How does a small protein grip a surface where oily side chains and exposed backbone lie among arginines and lysines? It has to cover the nonpolar parts while compensating each polar group for the water it loses. That is the problem facing a 65-residue minibinder at this site on a flavodoxin-like domain-containing protein from Actinomycetota.

Target sequence, possibly a single domain: MNALVVYESLWGNTAAIAHAIAEGIGPNTRVAHTGEIDPAEAATVDLLVVGAPVHAFGLPTSGTKASVATRRVAPGDLEPELDQPPVRDWLARIQSGTGIAAAFDTRVRGPLGRGGASKIEKLLESKGFRVAHVSQGFLIANEKNPKSAASMLREGEIERARQWGAELAVLAL

Starting binder: MTEEEEDEAEFRANWPADRAEFRRMAAEGDELAIEFLEVPLEDAEDIARLWAIGERMMDRLGIRT

Modelled complex:
Amino acid sequence: MNALVVYESLWGNTAAIAHAIAEGIGPNTRVAHTGEIDPAEAATVDLLVVGAPVHAFGLPTSGTKASVATRRVAPGDLEPELDQPPVRDWLARIQSGTGIAAAFDTRVRGPLGRGGASKIEKLLESKGFRVAHVSQGFLIANEKNPKSAASMLREGEIERARQWGAELAVLAL
Amino acid sequence: MTEEEEDEAEFRANWPADRAEFRRMAAEGDELAIEFLEVPLEDAEDIARLWAIGERMMDRLGIRT
């Protein structure tokens, strides 16, 4: 079984969840951000998992990146990653898919945390993938001035992501 | 349907639930929730304004997803 996990990440949380999912799927699962992998690879896999952070009712846009770039960052504070192509643009470049797919996001509770994984799910379906599992949201805490990538994930979310990866691997058999 | 039209349709479909939550926030004095509720939901420009207010809320709250 050939699996690929692709993500866009601003603060490292989505990247950490992507890696945990891949660990759960199996040791040979490829993990890449949207700038590291050609969308054409999506047509070659049995299982495609795609994730992004939720930003104000949806997936990050160029406007999101511009807004995040203007946030104040004190010396020593975690800086956002702004060079990863938007996941919606990466998905749009897929011509067609034939495999199984799943979507995830990293979010807060409430309306500001909606619209990420559900949008990815719809985009994957529009390309021909069979979406085999309900999309998953992984929760972050509102942490002022985080110092380390991925430090905002709520306790237990990494392990939950790993377990979800194992579930996806079973479905892809 | 264009990708923008799909995004707008999804936002409209969730609007009643979103609006209810923003009403609770506004009742507690949240200035951005008050601003959010003042935007009419008439056209794509209105939706773009609502999304921009959402980005300002993310920034003010320090949310890092």
């Amino acid at each position: 079984m050939n699996a690929l996990v692709v993500y866009e990440s601003l603060w490292g949380n989505t990247a950490a969840i992507a890696h945990a999912i891949a660990e759960g799927i199996g040791p040979n699962t490829r993990v890449a951000h949207t700038g590291e992998i050609d969308p054409a690879e999506a047509a070659t896999v049995d299982l495609l998992v795609v994730g992004a952070p939720v930003h104000a009712f949806g997936l990050p846009t160029s406007g999101t990146k511009a807004s995040v770039a203007t946030r104040r960052v004190a010396p020593g504070d975690l800086e956002p990653e702004l060079d990863q192509p938007p996941v919606r643009d990466w998905l749009a470049r897929i011509q067609s898919g034939t495999g199984i797919a799943a979507a995830f996001d990293t979010r807060v509770r409430g309306p500001l945390g909606r619209g990420g994984a559900s949008k990815i799910e719809k985009l994957l379906e529009s390309k021909g993938f069979r979406v085999a599992h309900v999309s998953q949201g992984f929760l972050i805490a509102n942490e002022k001035n985080p110092k380390s990538a991925a430090s905002m994930l709520r306790e237990g979310e990494i392990e939950r992501a790993r377990q979800w990866g194992a579930e996806l691997a079973v479905l892809a058999l | 349907m264009t990708e923008e039209e799909e995004d707008e349709a999804e936002f409209r479909a969730n609007w009643p639930a979103d609006r209810a939550e923003f009403r609770r926030m506004a009742a507690e004095g949240d200035e951005l929730a008050i601003e959010f509720l003042e935007v009419p939901l008439e056209d794509a420009e209105d939706i773009a304004r609502l999304w921009a207010i959402g980005e300002r809320m993310m920034d003010r709250l320090g949310i890092r997803t």

Structures and outcomes here are computed rather than measured, with each edit's effect inferred from how a predictive model rates the interface. Each variant is made from the parent, meaning the best design so far, and compared with it. All edits are in the binder.

## Variant 1: E10W and N14E

In helix 1, E10 hydrogen-bonds to target S118 and N14 rests against target R114. What happens to predicted binding with E10W and N14E?

Result: It weakens, and the parent stays. W10 lies against target G115, S118, K119 and K122, and E14 pairs with target R114, but binder E6 loses its salt bridge to target K119. That loss may outweigh the gains, though neither edit is tested alone.

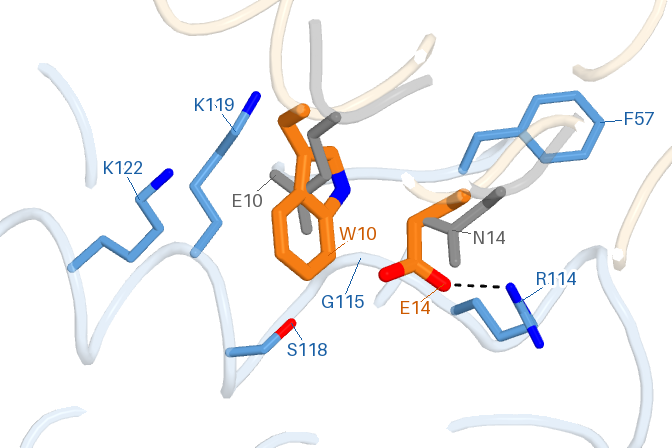
E10W and N14E near target R114, S118 and K119, with old side chains gray, new ones orange and target residues blue. In every panel, a dashed line is a polar contact in that particular model; the text follows the consensus of the predictions, so the two can differ.

## Variant 2: E55Q and T65N

E55 in helix 3 hydrogen-bonds to target H55 and T64, while the terminal T65 nestles among target P53, T106, R107 and I140. Are E55Q and T65N predicted to improve on the parent?

Result: No, the designs are roughly equal, so neither edit is kept. Q55 touches only target T64, while N65 hydrogen-bonds to target V54, H55 and T106. Gains and losses may cancel.

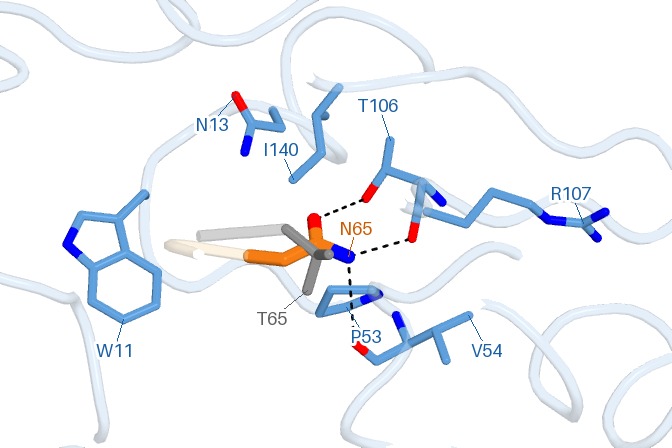
T65N beside target P53, V54, T106 and I140.

## Variant 3: E3R and E21M

In helix 1, E3 grazes target R88 and K119, and E21 leans on target P111. Would E3R with E21M tighten or loosen the modelled grip?

Result: Loosen it, and both are dropped. The variant cannot be placed reliably, so its contacts are unknown. Repulsion between R3 and the target's positive charges is one possibility.

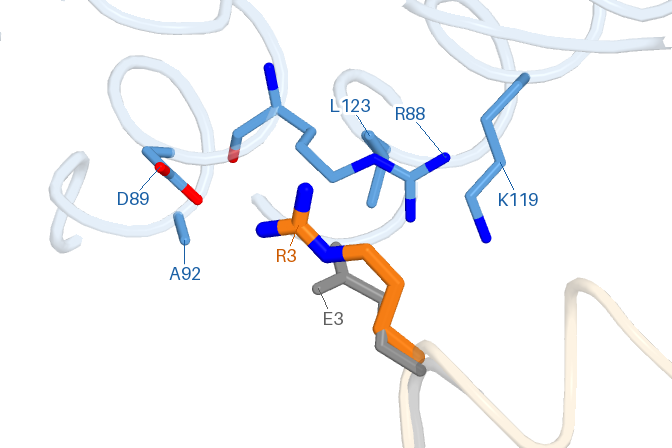
E3R laid onto the parent's pose, near target R88 and K119.

## Variant 4: L61A

L61 in helix 3 hydrogen-bonds through its backbone to target N142. Say whether L61A raises predicted binding.

Result: It doesn't; binding is flat, and leucine stays. A61 only brushes target N142, which suggests that neither this bond nor the leucine side chain contributes much.

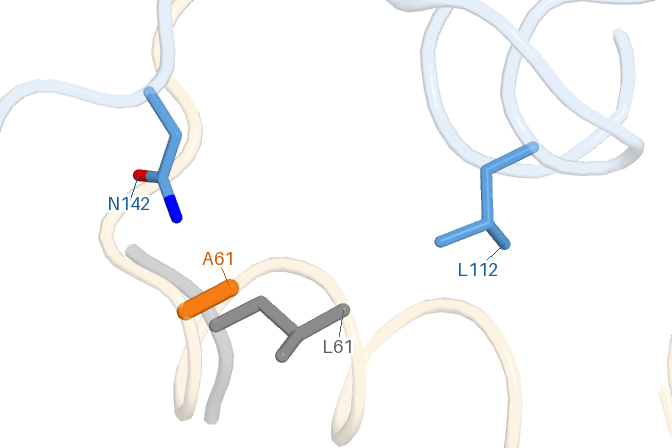
L61A near target L112 and N142.

## Variant 5: E10Q and E21D

On helix 1, E10 bonds to target S118 and E21 touches target P111. How does predicted binding respond to E10Q and E21D?

Result: It improves, and this variant becomes the parent. Q10 settles against target G115 and hydrogen-bonds to its backbone. The shorter D21 still touches target P111 and adds a salt bridge to target R114. Either edit could explain the gain.

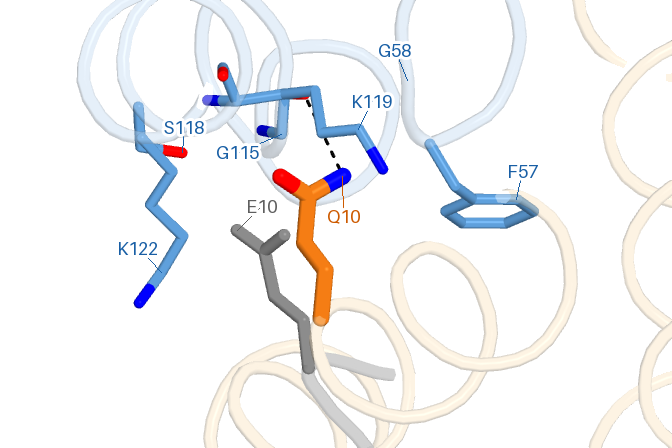
E10Q beside target G115, S118 and K119.

## Variant 6: G54F and M58Q

In helix 3, G54 skims target A56, F57 and L112, while M58 fits against target H55, A56 and L112. Should we expect G54F with M58Q to beat the parent?

Result: No, it is a large step backward and is discarded. No dependable bound arrangement emerges. Added bulk at 54 may crowd the site, or a polar amide at 58 may suit its largely nonpolar surroundings poorly.

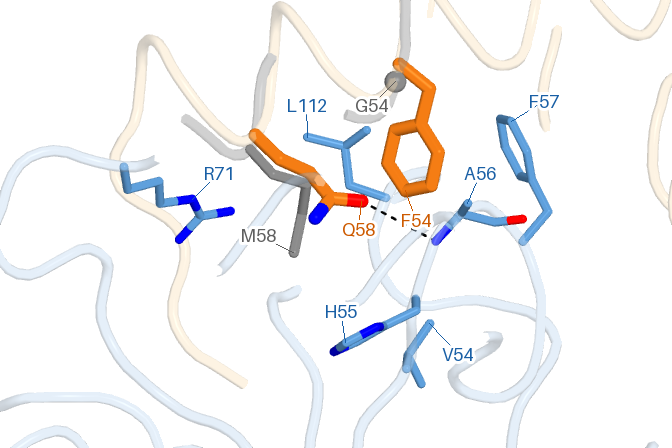
G54F and M58Q near target H55, A56, F57 and L112.

## Variant 7: D21N

D21 in helix 1 touches target P111 and pairs with target R114. Is D21N predicted to tighten or loosen the hold?

Result: Loosen it, so aspartate remains. N21 keeps the proline contact but loses the salt bridge. Since the two side chains are nearly the same size, the negative charge probably makes the difference.

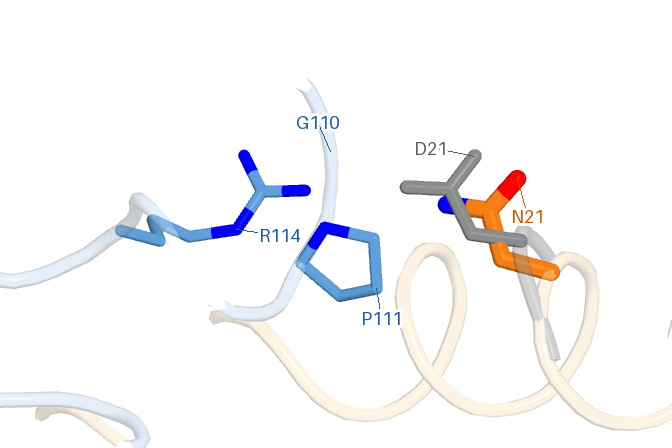
D21N beside target P111 and R114.

## Variant 8: F22A

F22 in helix 1 presses against target F57 and P111. Does F22A raise computed binding?

Result: No, it lowers it, and phenylalanine stays. A22 loses target F57 and scarcely reaches target P111. Nearby binder residues gain contacts, but these apparently cannot replace a ring covering two nonpolar side chains.

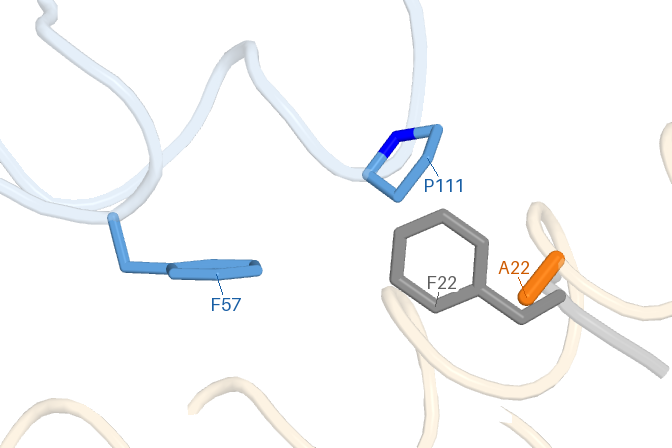
F22A near target F57 and P111.

## Variant 9: F36W

F36 reaches from helix 2 to target F57. What does F36W do to predicted binding?

Result: It improves, and W36 is carried forward. Tryptophan meets the same target ring, perhaps covering it more fully. Binder E55 also gains a hydrogen bond to target S67, so some benefit may be indirect.

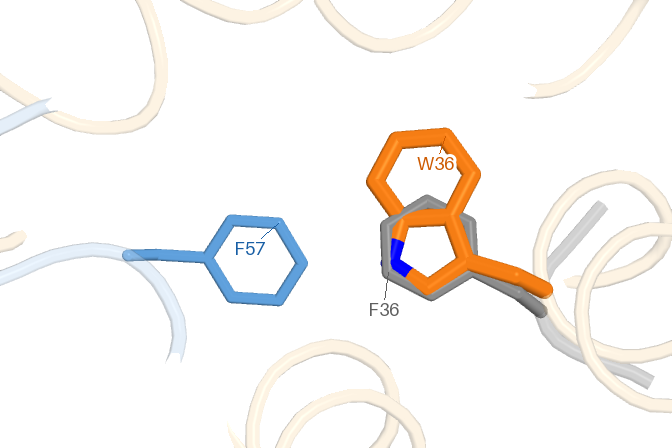
F36W beside target F57.

## Variant 10: L50F and G62T

L50 in helix 3 grazes target F57, and G62 in the binder's tail loop grazes target N142 and E143. Is L50F with G62T a predicted improvement?

Result: No, it is far worse, and the parent stands. Both new residues remain peripheral, while binder N14 and E55 lose packing. These contacts hardly explain so large a fall, although the tail may need glycine's backbone freedom.

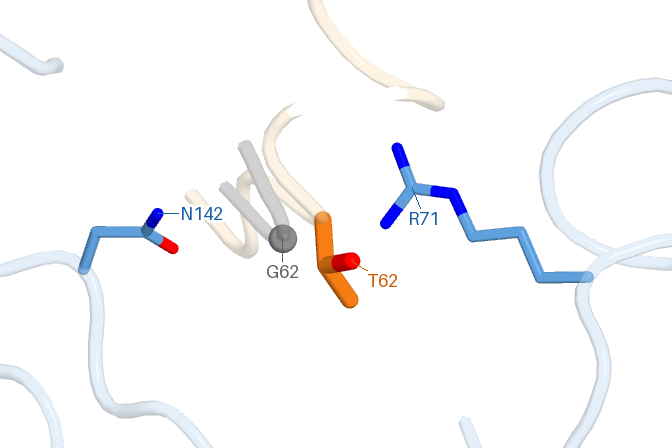
G62T near target R71 and N142.

## Variant 11: L61V and R64Q

L61, ending helix 3, bonds to target N142, and R64 in the tail lies along target W11, P146 and M152. Would L61V with R64Q strengthen or weaken the modelled grip?

Result: Weaken it greatly, so neither is kept. V61 loses its bond, Q64 loses target M152, and binder T65 loses a backbone bond to target N13. Since alanine is tolerated at 61, valine's branching or the missing arginine seems a likelier cause than the missing leucine.

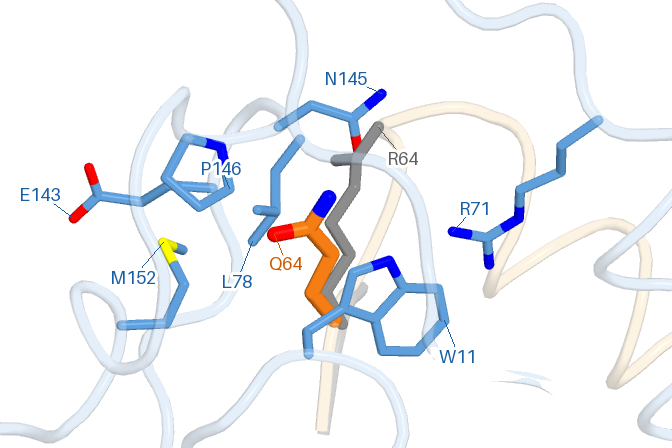
R64Q near target W11, P146 and M152.

## Variant 12: M25D

M25 in helix 1 rests on target P111. Say whether M25D raises predicted binding.

Result: It does, giving a new parent. D25 makes no lasting contact with the target, so direct contacts do not explain the gain. Longer-range attraction to this positively charged site is possible.

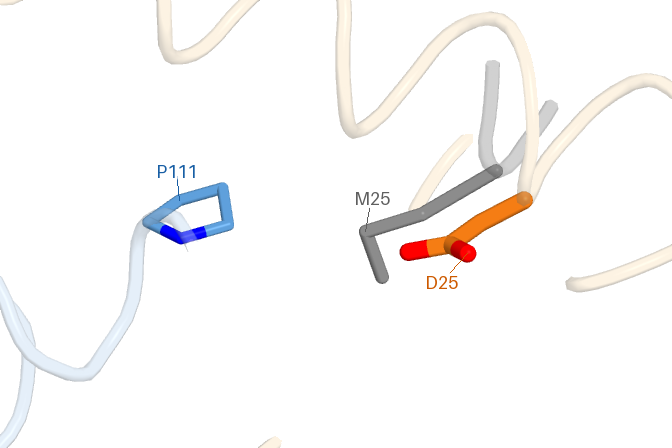
M25D near target P111.

## Variant 13: E6L and D18P

In helix 1, E6 pairs with target K119, while D18 pairs with target R114 and touches target P111. What becomes of predicted binding with E6L and D18P?

Result: It falls sharply, and both edits are dropped. Both salt bridges vanish, and binder Q10 lets go of target G115. Proline, lacking a backbone NH, may also distort the helix, but its share cannot be separated.

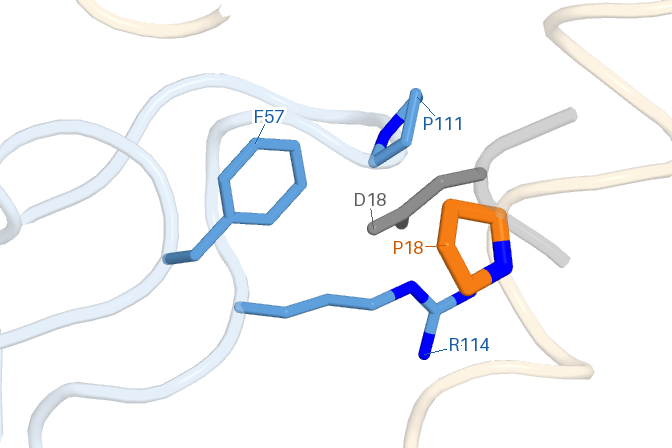
D18P near target F57, P111 and R114.

## Variant 14: Q10E

Q10 in helix 1 hydrogen-bonds to the backbone of target G115. Is the reversal Q10E expected to improve on the parent?

Result: No, it is a major setback, and glutamine stays. E10 bonds to target S118 and even pairs with target K122, but leaves target G115. A neutral amide, which can donate hydrogen bonds, probably suits this stretch of backbone better than a carboxylate that is costly to strip of water.

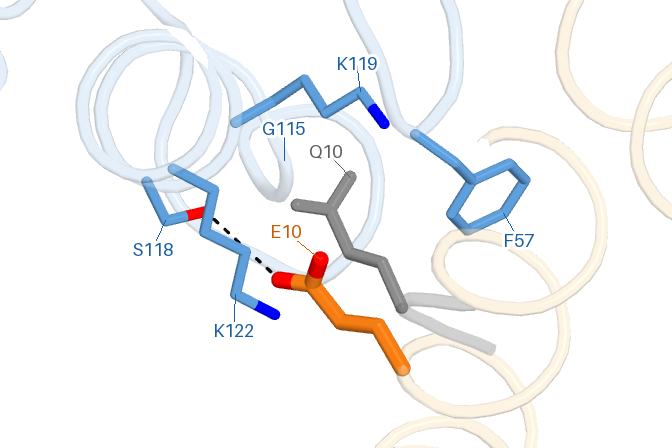
Q10E beside target G115, S118 and K122.

## Variant 15: E3A

In the current parent, E3 near the start of helix 1 forms a salt bridge with target R88. Would E3A tighten or loosen the predicted grip?

Result: Loosen it, so E3 is retained. A3 only brushes target K119, and binder E55 also loses contact with target H55. The missing charge pair is the simplest explanation.

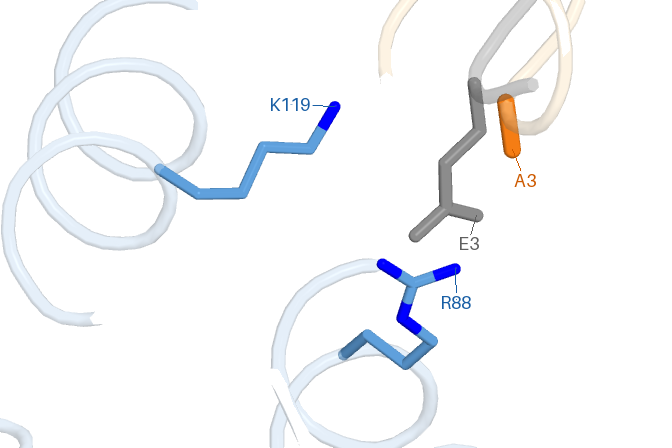
E3A near target R88 and K119.

## Variant 16: M58F

M58 in helix 3 sits against target H55, A56 and L112. Does M58F increase modelled binding?

Result: No, it reduces it, and methionine stays. F58 touches the same residues, so the contacts reveal little. A flexible chain may fit this space better than a rigid ring.

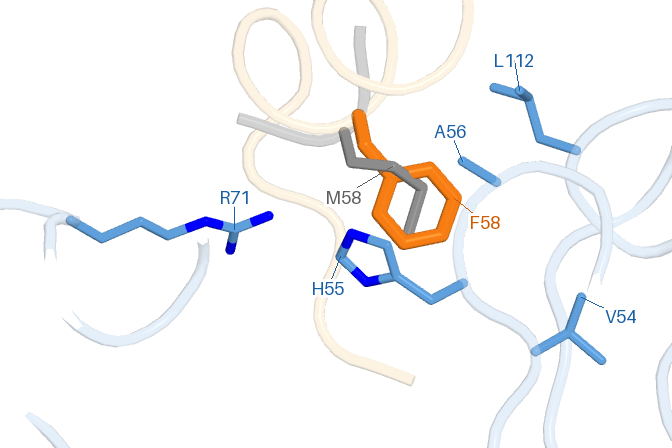
M58F beside target H55, A56 and L112.

## Variant 17: E6K

E6 in helix 1 forms a salt bridge with target K119. What happens to computed binding if we go with E6K?

Result: It gets weaker, and the edit is discarded. K6 hardly meets target K119, and binder E3 loses its bridge to target R88. Replacing attraction with repulsion probably unsettles this end of the helix.

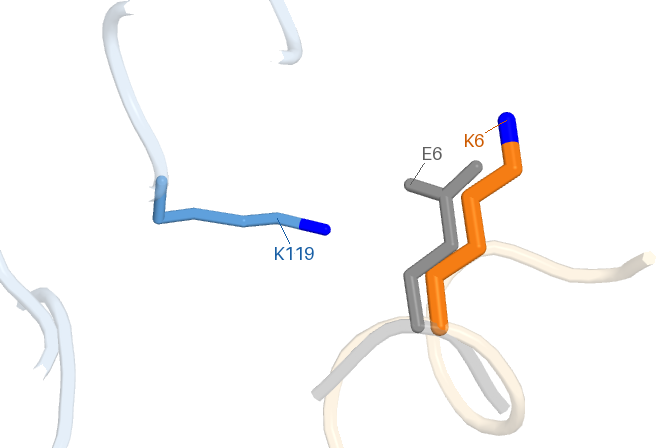
E6K near target K119.

## Variant 18: Q10S and W36F

Q10 in helix 1 bonds to target G115, and W36 in helix 2 leans on target F57. Are Q10S and W36F predicted to outdo the parent?

Result: No, they fall far behind and are dropped. S10, probably too short, has no stable contact, while F36 still meets target F57. Undoing the helpful F36W likely adds to the loss.

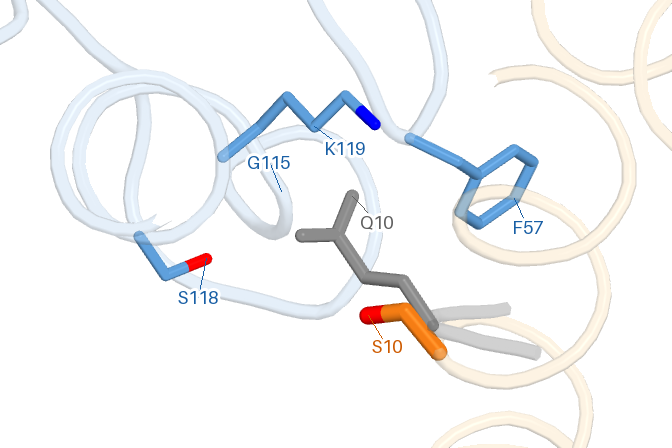
Q10S near target G115, S118 and K119.

## Variant 19: E6V and E55G

E6 in helix 1 pairs with target K119. E55 in helix 3 hydrogen-bonds to target H55 and S67 and pairs with target R71. Would E6V with E55G tighten or loosen the modelled hold?

Result: Loosen it, leaving the parent in place. All those interactions disappear, though binder D59 picks up a bond to target S67. Either lost acid could matter, and glycine may also destabilize helix 3.

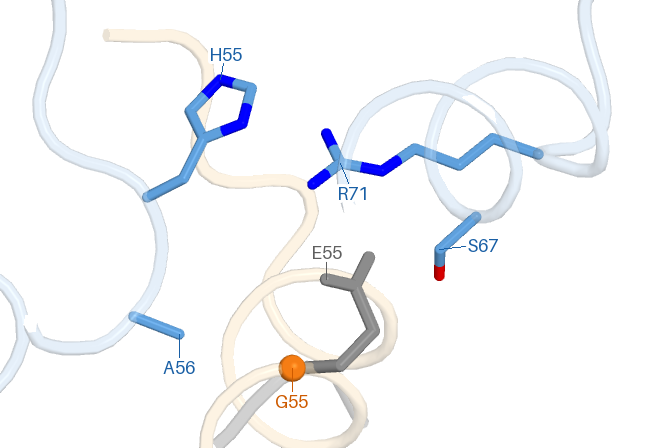
E55G near target H55, S67 and R71.

## What this target wants

The best design is variant 12, which carries E10Q, E21D, M25D and F36W and is predicted to bind far better than the start.

Final binder: MTEEEEDEAQFRANWPADRADFRRDAAEGDELAIEWLEVPLEDAEDIARLWAIGERMMDRLGIRT

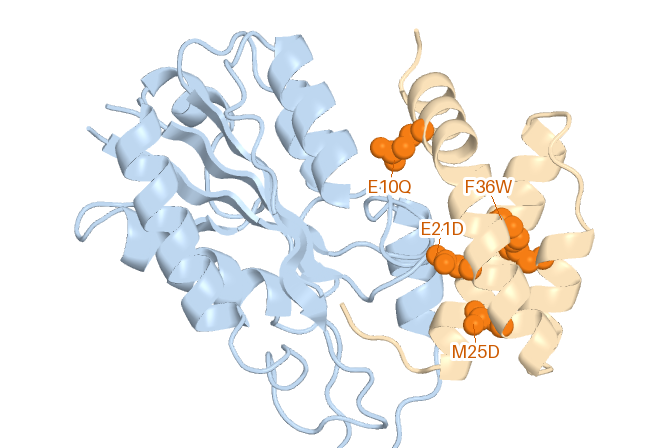
The final complex, with the target pale blue, the binder pale orange and side chains that differ from the start as orange spheres.

The predictions favor a nonpolar center. Binder F11, F22, W36 and W51 gather around target F57, with tryptophan preferred to phenylalanine at 36. Binder M57 and M58 cover target L112, with methionine preferred to phenylalanine at 58.

Around that center they favor acids: binder E3, E6 and D7 for target R88 and K119, binder D18 and D21 for target R114, and binder E55 and D59 for target R71. Single edits support the acids at 3, 6 and 21, as well as the unexplained aspartate at 25. Position 10, facing the target's backbone at G115, does best with neutral glutamine. In the tail, binder R64 and T65 add packing and backbone hydrogen bonds.

The predictions argue against removing or reversing helix 1's paired negative charges, shrinking F22, or returning to glutamate at 10. On the less certain evidence of paired edits, they also discourage proline in helix 1, larger residues in place of G54 or G62, and giving up R64.